# Substitutions in a minibinder against a phosphopantetheine-binding protein

A phenylalanine on one of the target's helices is the landmark of this site, an aromatic ring in a greasy patch with polar and charged residues nearby. The target is a phosphopantetheine-binding protein from Actinomycetes, possibly a single domain of it, and the binder is a helical design of 90 residues. Every structure and binding effect here is computed, and none is measured.

Target sequence: MKPRHPDAAERSTALTAIWREVLRNEDLSENSDLFEYGGMSLHVLQIVGRIYDTLGIDVKPRHVFRHSSPLGLSDFLEKESEKGPRTRQSTRP

Starting binder: MSAEEIIVDVILAVVLAGADDEEIRRAAEKMRGMSLQEVIDFTVEFTRRHYGEEPARLAKRILEKAVRGEEVEISERVELIKAMERALAQ

Predicted starting complex, target first:
């Protein structure tokens, strides 16, 4: 019924729309890196909020920084949903 | 962009891209009492510790230019972000 796992194309399309809204650029594609199109750190925070509001997904800002195109983030989210919860791995400076 | 906006952008980028929630909270608490110069020095050192010397050098250059009122190019900010991403991939 309601719980549906959008495929990668559907997720990437929704993320592309969010990128376009936040960056105010309708020409962005699923491959568009937000920082190359003038995105700032505050835009990352807006994107995180819009993803939660629109898709119900709790994405951390670091994931958007590291996967800064709609397609890249969609692929990351697909892999995270396949892994399930795991012990966080710490990296020491 | 104003100098303040550039400085805030760099601080947010370096802290949010590589730190977990607890580190972010601790960094925010520590910075509350700092002067502007102290925040800049903290940010450069934070960058060095988390991403290495090249990202730290880039962050320092951008922050110093912003403080001096010099124009910071979009390409300079992108260069910093990409250097951080390369460091995190290693």
């Amino acid at each position: 019924m309601k719980p549906r796992h959008p495929d990668a194309a559907e997720r990437s399309t929704a993320l592309t729309a969010i990128w376009r809204e936040v960056l105010r650029n309708e020409d962005l594609s699923e491959n568009s890196d937000l920082f190359e199109y003038g995105g700032m750190s505050l835009h990352v925070l807006q994107i995180v909020g819009r993803i939660y509001d629109t898709l119900g997904i709790d994405v951390k800002p670091r994931h958007v920084f590291r996967h800064s195109s709609p397609l890249g983030l969609s692929d990351f989210l697909e892999k995270e949903s396949e892994k399930g919860p795991r012990t966080r791995q710490s990296t020491r400076p | 962009m104003s100098a303040e906006e550039i400085i805030v952008d760099v601080i947010l980028a370096v802290v949010l891209a590589g730190a977990d929630d607890e580190e972010i909270r601790r960094a925010a608490e520590k910075m509350r009492g700092m002067s502007l110069q102290e925040v800049i020095d903290f940010t450069v050192e934070f960058t060095r510790r988390h991403y290495g010397e090249e990202p730290a050098r880039l962050a320092k250059r951008i922050l110093e230019k912003a403080v001096r009122g010099e124009e910071v190019e979009i390409s300079e900010r992108v260069e910093l972000i990409k250097a951080m991403e390369r460091a995190l991939a290693q």

That ring is the target's Phe65, and the binder approaches it with helices 1 and 5. Each trial alters the best design so far, the incumbent, and is judged against it.

## Trial 1: positions 13 and 18

Binder helix 1 takes alanine 13 to lysine and glycine 18 to proline. Ala13 rests on the target's Phe65 and hydrogen-bonds through its backbone to Ser41, while Gly18 grazes the target's Arg66. The pair is expected to lower affinity. No reliable complex emerges. Lysine may crowd the interface and proline may distort the helix, but their effects cannot be separated.

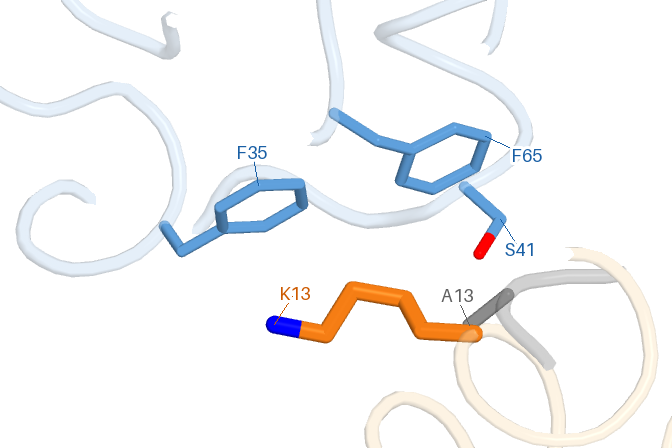
Alanine 13 to lysine, with the old side chain gray, the new one orange, and target Phe35, Ser41 and Phe65 blue. These views use one predicted model apiece and draw its polar contacts as dashes; the text goes by what most predictions agree on, which may be fewer bonds.

## Trial 2: position 77

Arginine 77 to tryptophan replaces a helix 5 side chain that hydrogen-bonds to the backbone of the target's Gly39. With tryptophan present, predicted binding appears diminished. The variant's placement is uncertain; perhaps a rigid indole cannot reach the backbone as flexible arginine does.

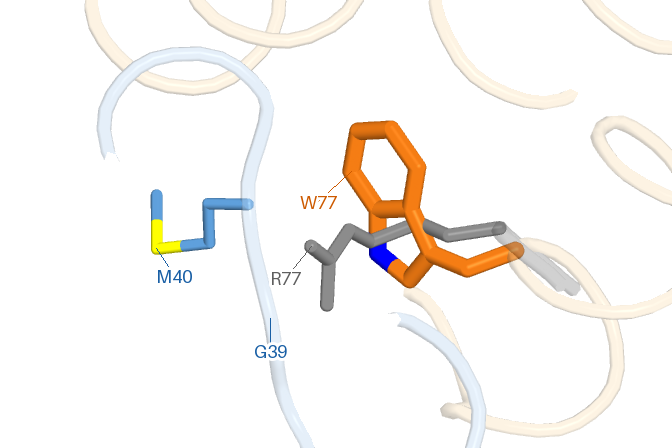
Arginine 77 to tryptophan near target Gly39 and Met40, with the variant superposed on the earlier design's pose.

## Trial 3: position 74

The binder's Ile74, in helix 5, only brushes the target's Phe35. If we change isoleucine 74 to leucine, we see tighter predicted binding, and this design becomes the incumbent. Leu74 settles against the target's Gly38. Moving the branch one carbon outward probably helps it reach the backbone that glycine leaves exposed.

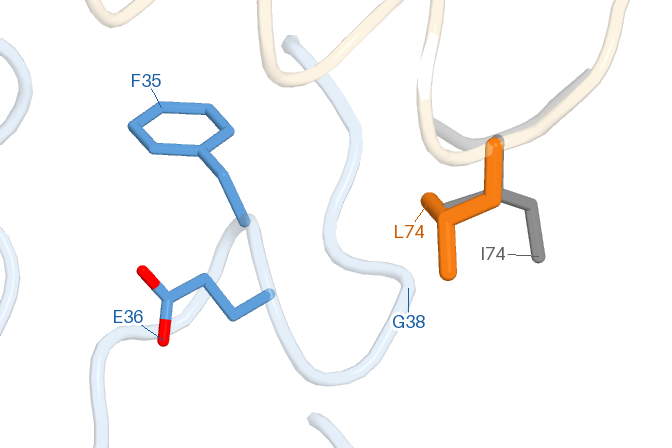
Isoleucine 74 to leucine near target Phe35, Glu36 and Gly38, with the old binder superposed on the new pose.

## Trial 4: position 12

Leucine 12 to valine shortens a helix 1 side chain lying against the target's Ser41 and Leu42. The computed verdict is binding much weaker than the incumbent's. There is no dependable pose to inspect, but valine probably falls short of that surface, and its beta branch suits a helix less well.

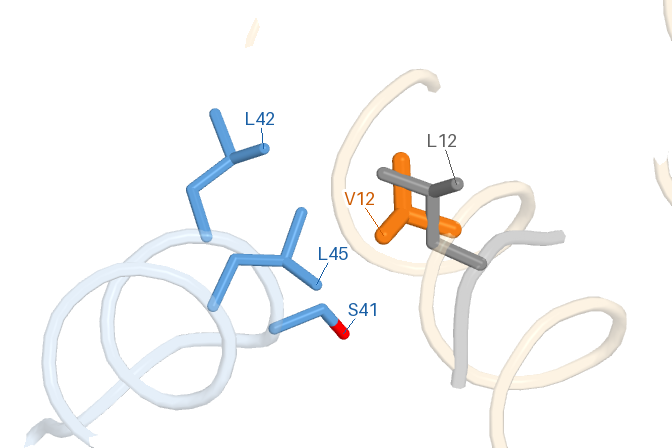
Leucine 12 to valine, with target Ser41, Leu42 and Leu45.

## Trial 5: position 82

Lysine 82 to isoleucine changes the helix 5 residue that forms a salt bridge with the target's Asp33. Swapping in isoleucine is predicted to leave a far weaker binder. The bound arrangement is unresolved. A short hydrocarbon presumably offers this acidic patch nothing in place of the positive charge.

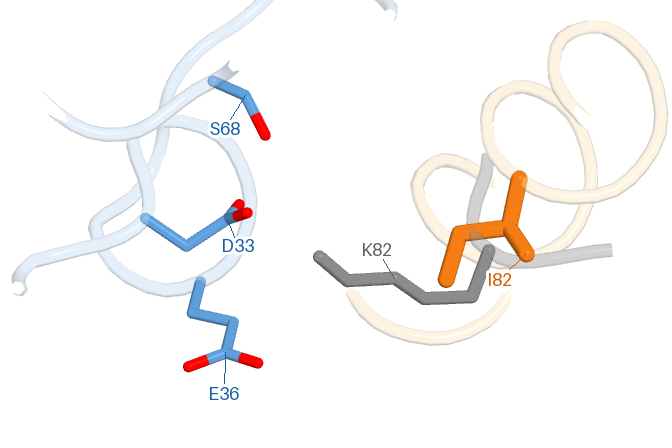
Lysine 82 to isoleucine, with target Asp33, Glu36 and Ser68.

## Trial 6: position 12

Leucine 12 to threonine puts a hydroxyl where the binder meets the target's Ser41 and Leu42. Relative to the incumbent, it seems to strongly disfavor the modelled complex. No trustworthy pose results. Threonine is short and beta-branched like valine, so both results suggest a need for leucine's reach and shape.

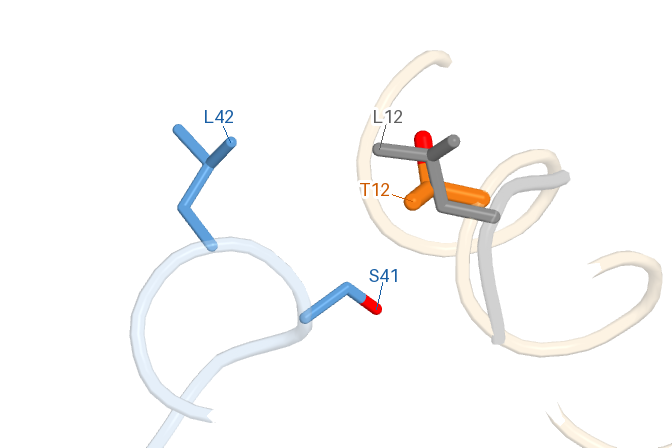
Leucine 12 to threonine beside target Ser41 and Leu42.

## Trial 7: position 16

Leucine 16 to isoleucine alters a helix 1 residue nestled against the target's Leu45 and Phe65. The substitution is expected to lower affinity sharply, and the binder cannot be placed with confidence. Since these side chains are isomers, the likely issue is shape, with branching next to the backbone fitting this hydrophobic patch poorly.

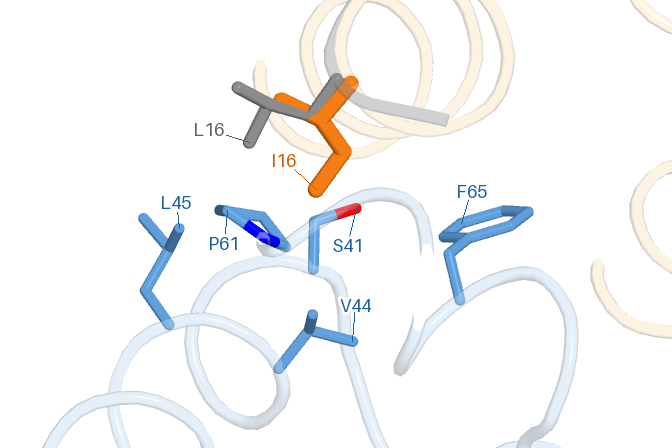
Leucine 16 to isoleucine among target Ser41, Val44, Leu45, Pro61 and Phe65.

## Trial 8: position 21

Aspartate 21 to tyrosine takes us to binder helix 2, where the carboxylate pairs with the target's Lys60. In the presence of tyrosine, computed binding appears greatly diminished. Without a reliable pose, either the lost charge or the added bulk could be responsible.

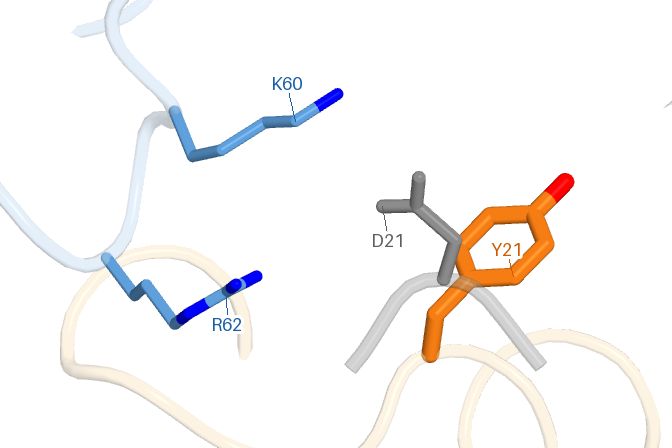
Aspartate 21 to tyrosine near target Lys60 and Arg62, with the variant overlaid on the earlier design's pose.

## Trial 9: positions 22 and 81

This trial combines glutamate 22 to aspartate in helix 2 with isoleucine 81 to valine in helix 5. Glu22 has no persistent target contact, whereas Ile81 lies against the target's Phe35 and Phe65. If we introduce both, we see looser predicted binding.

Asp22 likewise finds no steady partner, and Val81 keeps Phe35 but loses Phe65, while the binder's Lys82 gains a salt bridge to the target's Glu36. The lost contact with the ring is the likelier cause, though neither substitution is tested alone.

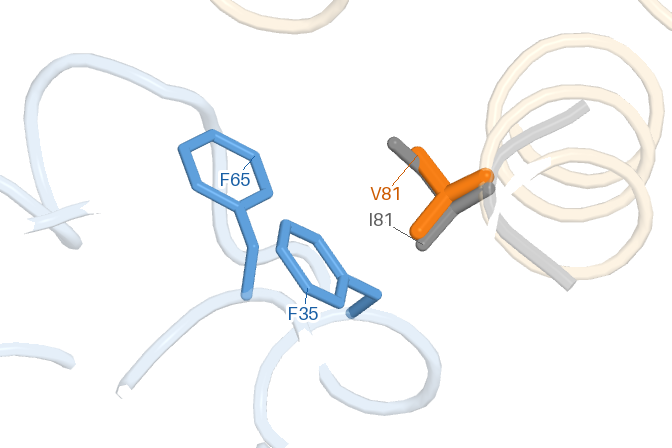
Isoleucine 81 to valine, with target Phe35 and Phe65.

## Trial 10: position 21

Aspartate 21 to asparagine puts a similarly sized amide in place of the binder acid paired with the target's Lys60. The prediction is for greatly weakened binding. Asn21 holds no lasting target contact, and the binder's Glu85 no longer sits near the target's like-charged Asp33. Taken with tyrosine, this points to charge more than size as the requirement at position 21.

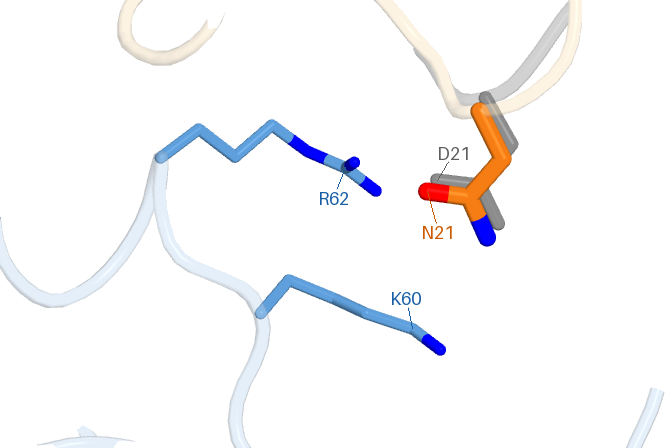
Aspartate 21 to asparagine, with target Lys60 and Arg62.

## Trial 11: position 9

Aspartate 9 to isoleucine changes a helix 1 residue that leans on the target's Met40 and hydrogen-bonds to both the backbone and hydroxyl of its Ser41. Swapping in isoleucine is expected to give a much weaker binder. No clear binding mode survives, plausibly because a hydrocarbon side chain cannot accept those hydrogen bonds.

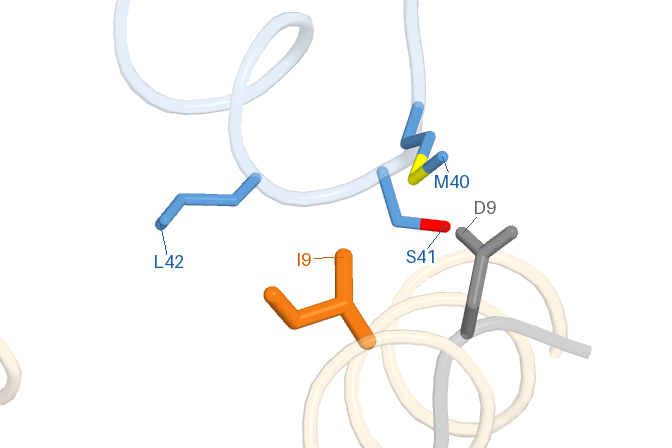
Aspartate 9 to isoleucine, with target Met40, Ser41 and Leu42.

## Trial 12: position 82

Lysine 82 to tyrosine revisits the binder's salt bridge with the target's Asp33. Relative to the incumbent, it is predicted to disfavor complex formation. Tyr82 lies against the target's Glu36 and hydrogen-bonds to it, and the binder's Glu85 is no longer close to Asp33. The new contacts may partly repay the lost charge, which would explain why tyrosine costs less than isoleucine.

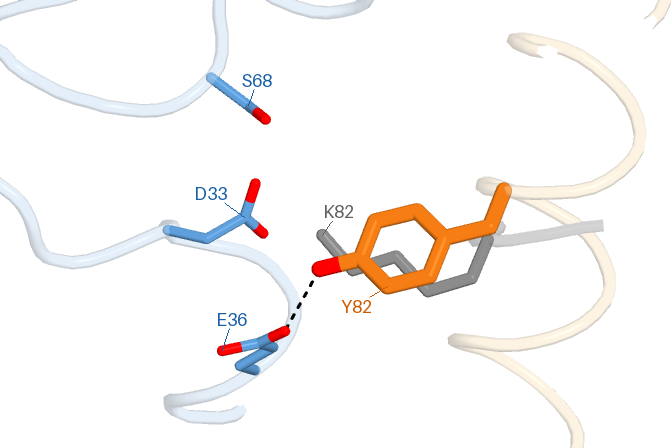
Lysine 82 to tyrosine near target Asp33, Glu36 and Ser68.

## Trial 13: position 88

Leucine 88 to tryptophan enlarges a helix 5 residue resting on the target's Arg66. This is expected to lower affinity. Trp88 keeps Arg66 and also reaches the target's Phe65, while the binder's Lys82 adds a salt bridge to the target's Glu36. These contacts do not explain the loss.

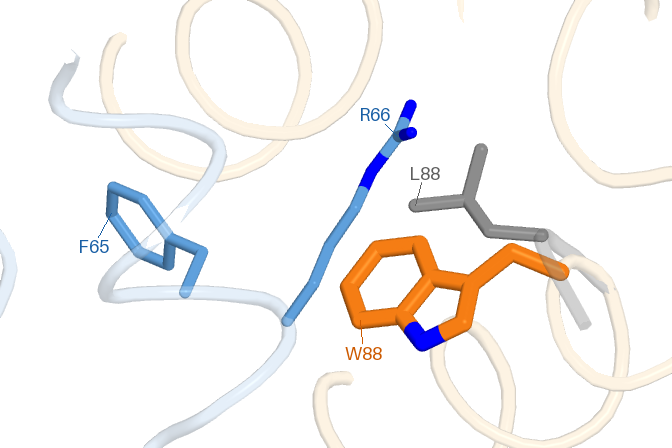
Leucine 88 to tryptophan, with target Phe65 and Arg66.

## Trial 14: position 74

Leucine 74 to lysine puts a charge where the binder covers the target's Gly38. With lysine there, modelled binding appears much diminished. The complex is too uncertain to read, but a snug backbone contact could strip water from the amine without compensation, a cost neither leucine nor isoleucine pays.

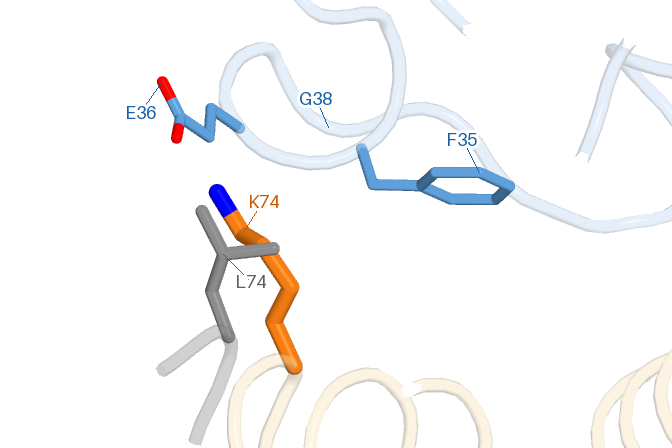
Leucine 74 to lysine, with target Phe35, Glu36 and Gly38.

## Trial 15: position 17

The binder's Ala17, in helix 1, sits against the target's Phe65. If we change alanine 17 to lysine, we see far looser predicted binding. No convincing pose remains. Space that suits a methyl group probably cannot take a long charged chain, and the target's nearby Arg62 and Arg66 may repel it.

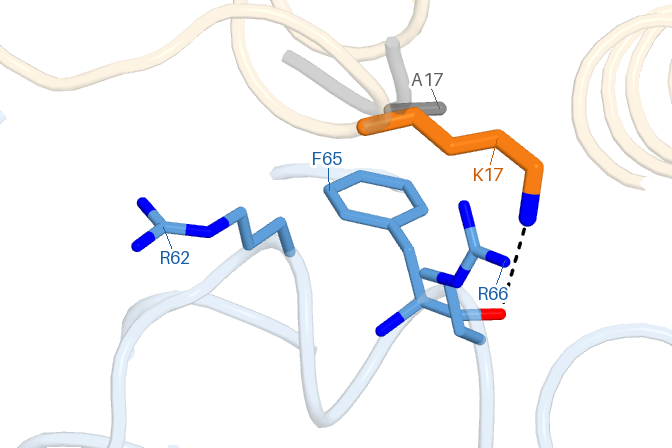
Alanine 17 to lysine, with target Arg62, Phe65 and Arg66.

## Trial 16: position 16

Leucine 16 to valine trims the binder side chain touching the target's Leu45 and Phe65. The computed call is a severe weakening against the incumbent, with no well-defined complex. Valine shares isoleucine's beta branch, supporting the idea that this patch needs leucine's more distant fork.

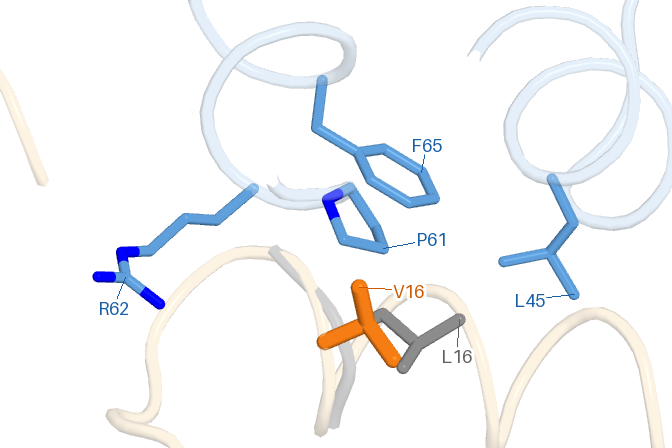
Leucine 16 to valine among target Leu45, Pro61, Arg62 and Phe65.

## Trial 17: position 9

Aspartate 9 to threonine offers a hydroxyl where the binder touches the target's Met40 and hydrogen-bonds to its Ser41. Swapping it in is predicted to leave a far weaker binder, whose position on the target is uncertain. With isoleucine also failing, the carboxylate's geometry and charge seem to matter, and polarity alone looks insufficient.

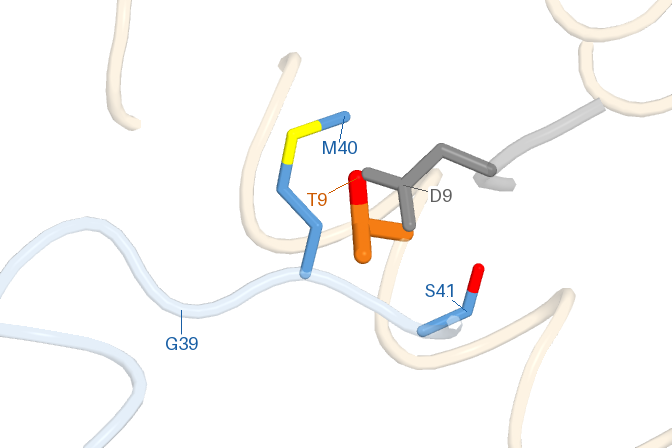
Aspartate 9 to threonine, with target Gly39, Met40 and Ser41.

## Trial 18: position 1

Methionine 1 to proline alters the binder's N-terminal loop where it touches the target's Met40. Relative to the incumbent, it seems to favor the modelled complex, and it is carried forward with Leu74. Pro1 touches the same methionine, so the contacts give no clear reason; the ring may simply stiffen the terminus.

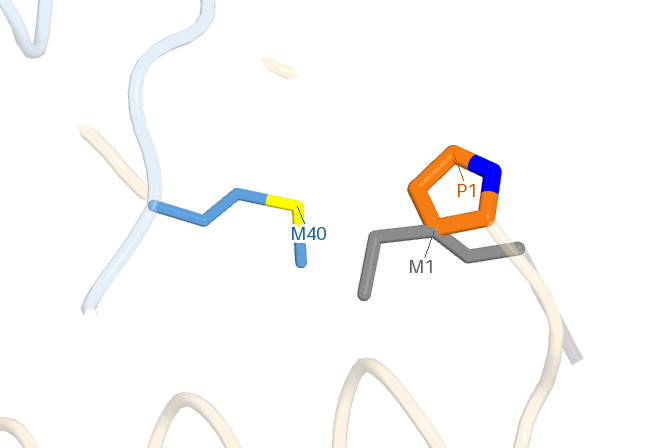
Methionine 1 to proline beside target Met40.

## Trial 19: positions 18 and 85

Glycine 18 to alanine in helix 1 comes with glutamate 85 to glutamine in helix 5. Gly18 skims the target's Arg66, while Glu85 hydrogen-bonds to the target's Ser68 and lies near its Asp33. Together they are expected to raise affinity substantially, and both are kept.

Gln85 retains Ser68, sheds the like-charge pairing with Asp33 and hydrogen-bonds to the backbone of the target's Phe65. Ala18 still only skims Arg66, and the binder's Val78 loses touch with the target's Phe35. A neutral amide that can donate a hydrogen bond is an attractive explanation, but alanine may also steady helix 1, so neither earns the credit alone.

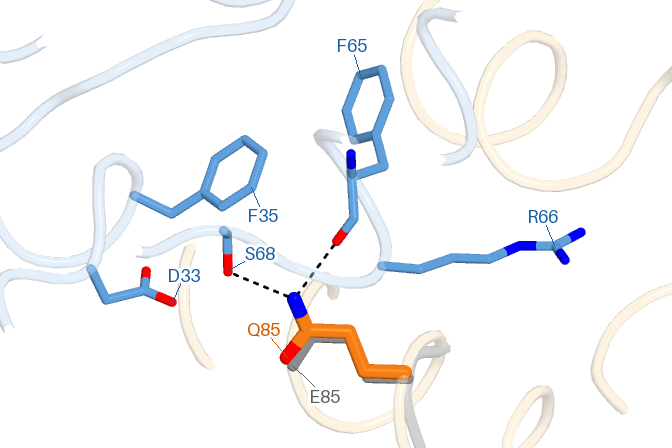
Glutamate 85 to glutamine among target Asp33, Phe35, Phe65, Arg66 and Ser68.

## The best design

The best design carries isoleucine 74 to leucine, methionine 1 to proline, glycine 18 to alanine and glutamate 85 to glutamine. It is predicted to bind far better than the start, with a confidently modelled interface.

Final binder: PSAEEIIVDVILAVVLAAADDEEIRRAAEKMRGMSLQEVIDFTVEFTRRHYGEEPARLAKRILEKAVRGEEVELSERVELIKAMQRALAQ

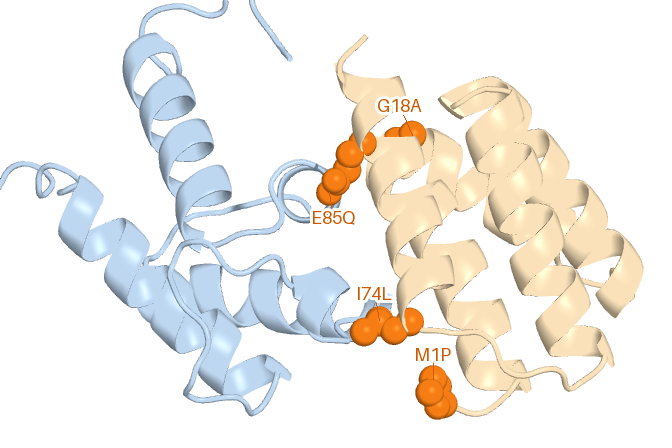
The final complex, with the target pale blue, the binder pale orange and side chains that differ from the start as orange spheres.

## What this target wants from a binder

The predictions favor a closely fitted hydrophobic center. Binder Leu16, Ile81 and the small Ala13 and Ala17 gather around the target's Phe65, while binder Leu12 covers the target's Ser41 and Leu42. The evidence at 13 and 81 comes only from paired substitutions.

Around that center they favor specific polar partners: binder Asp9 for target Ser41, Lys82 for target Asp33 and Glu36, and Gln85, tested only with Ala18, for target Ser68 and the Phe65 backbone. The binder's Asp21 and Arg77 also look worth keeping, although their earlier contacts are not evident in the final interface. Leucine is preferred at 74 and proline at 1.

The predictions argue against beta-branched residues at 12 and 16, lysine at 17 or 74, tryptophan at 77 or 88, and removing the charge at 9, 21 or 82.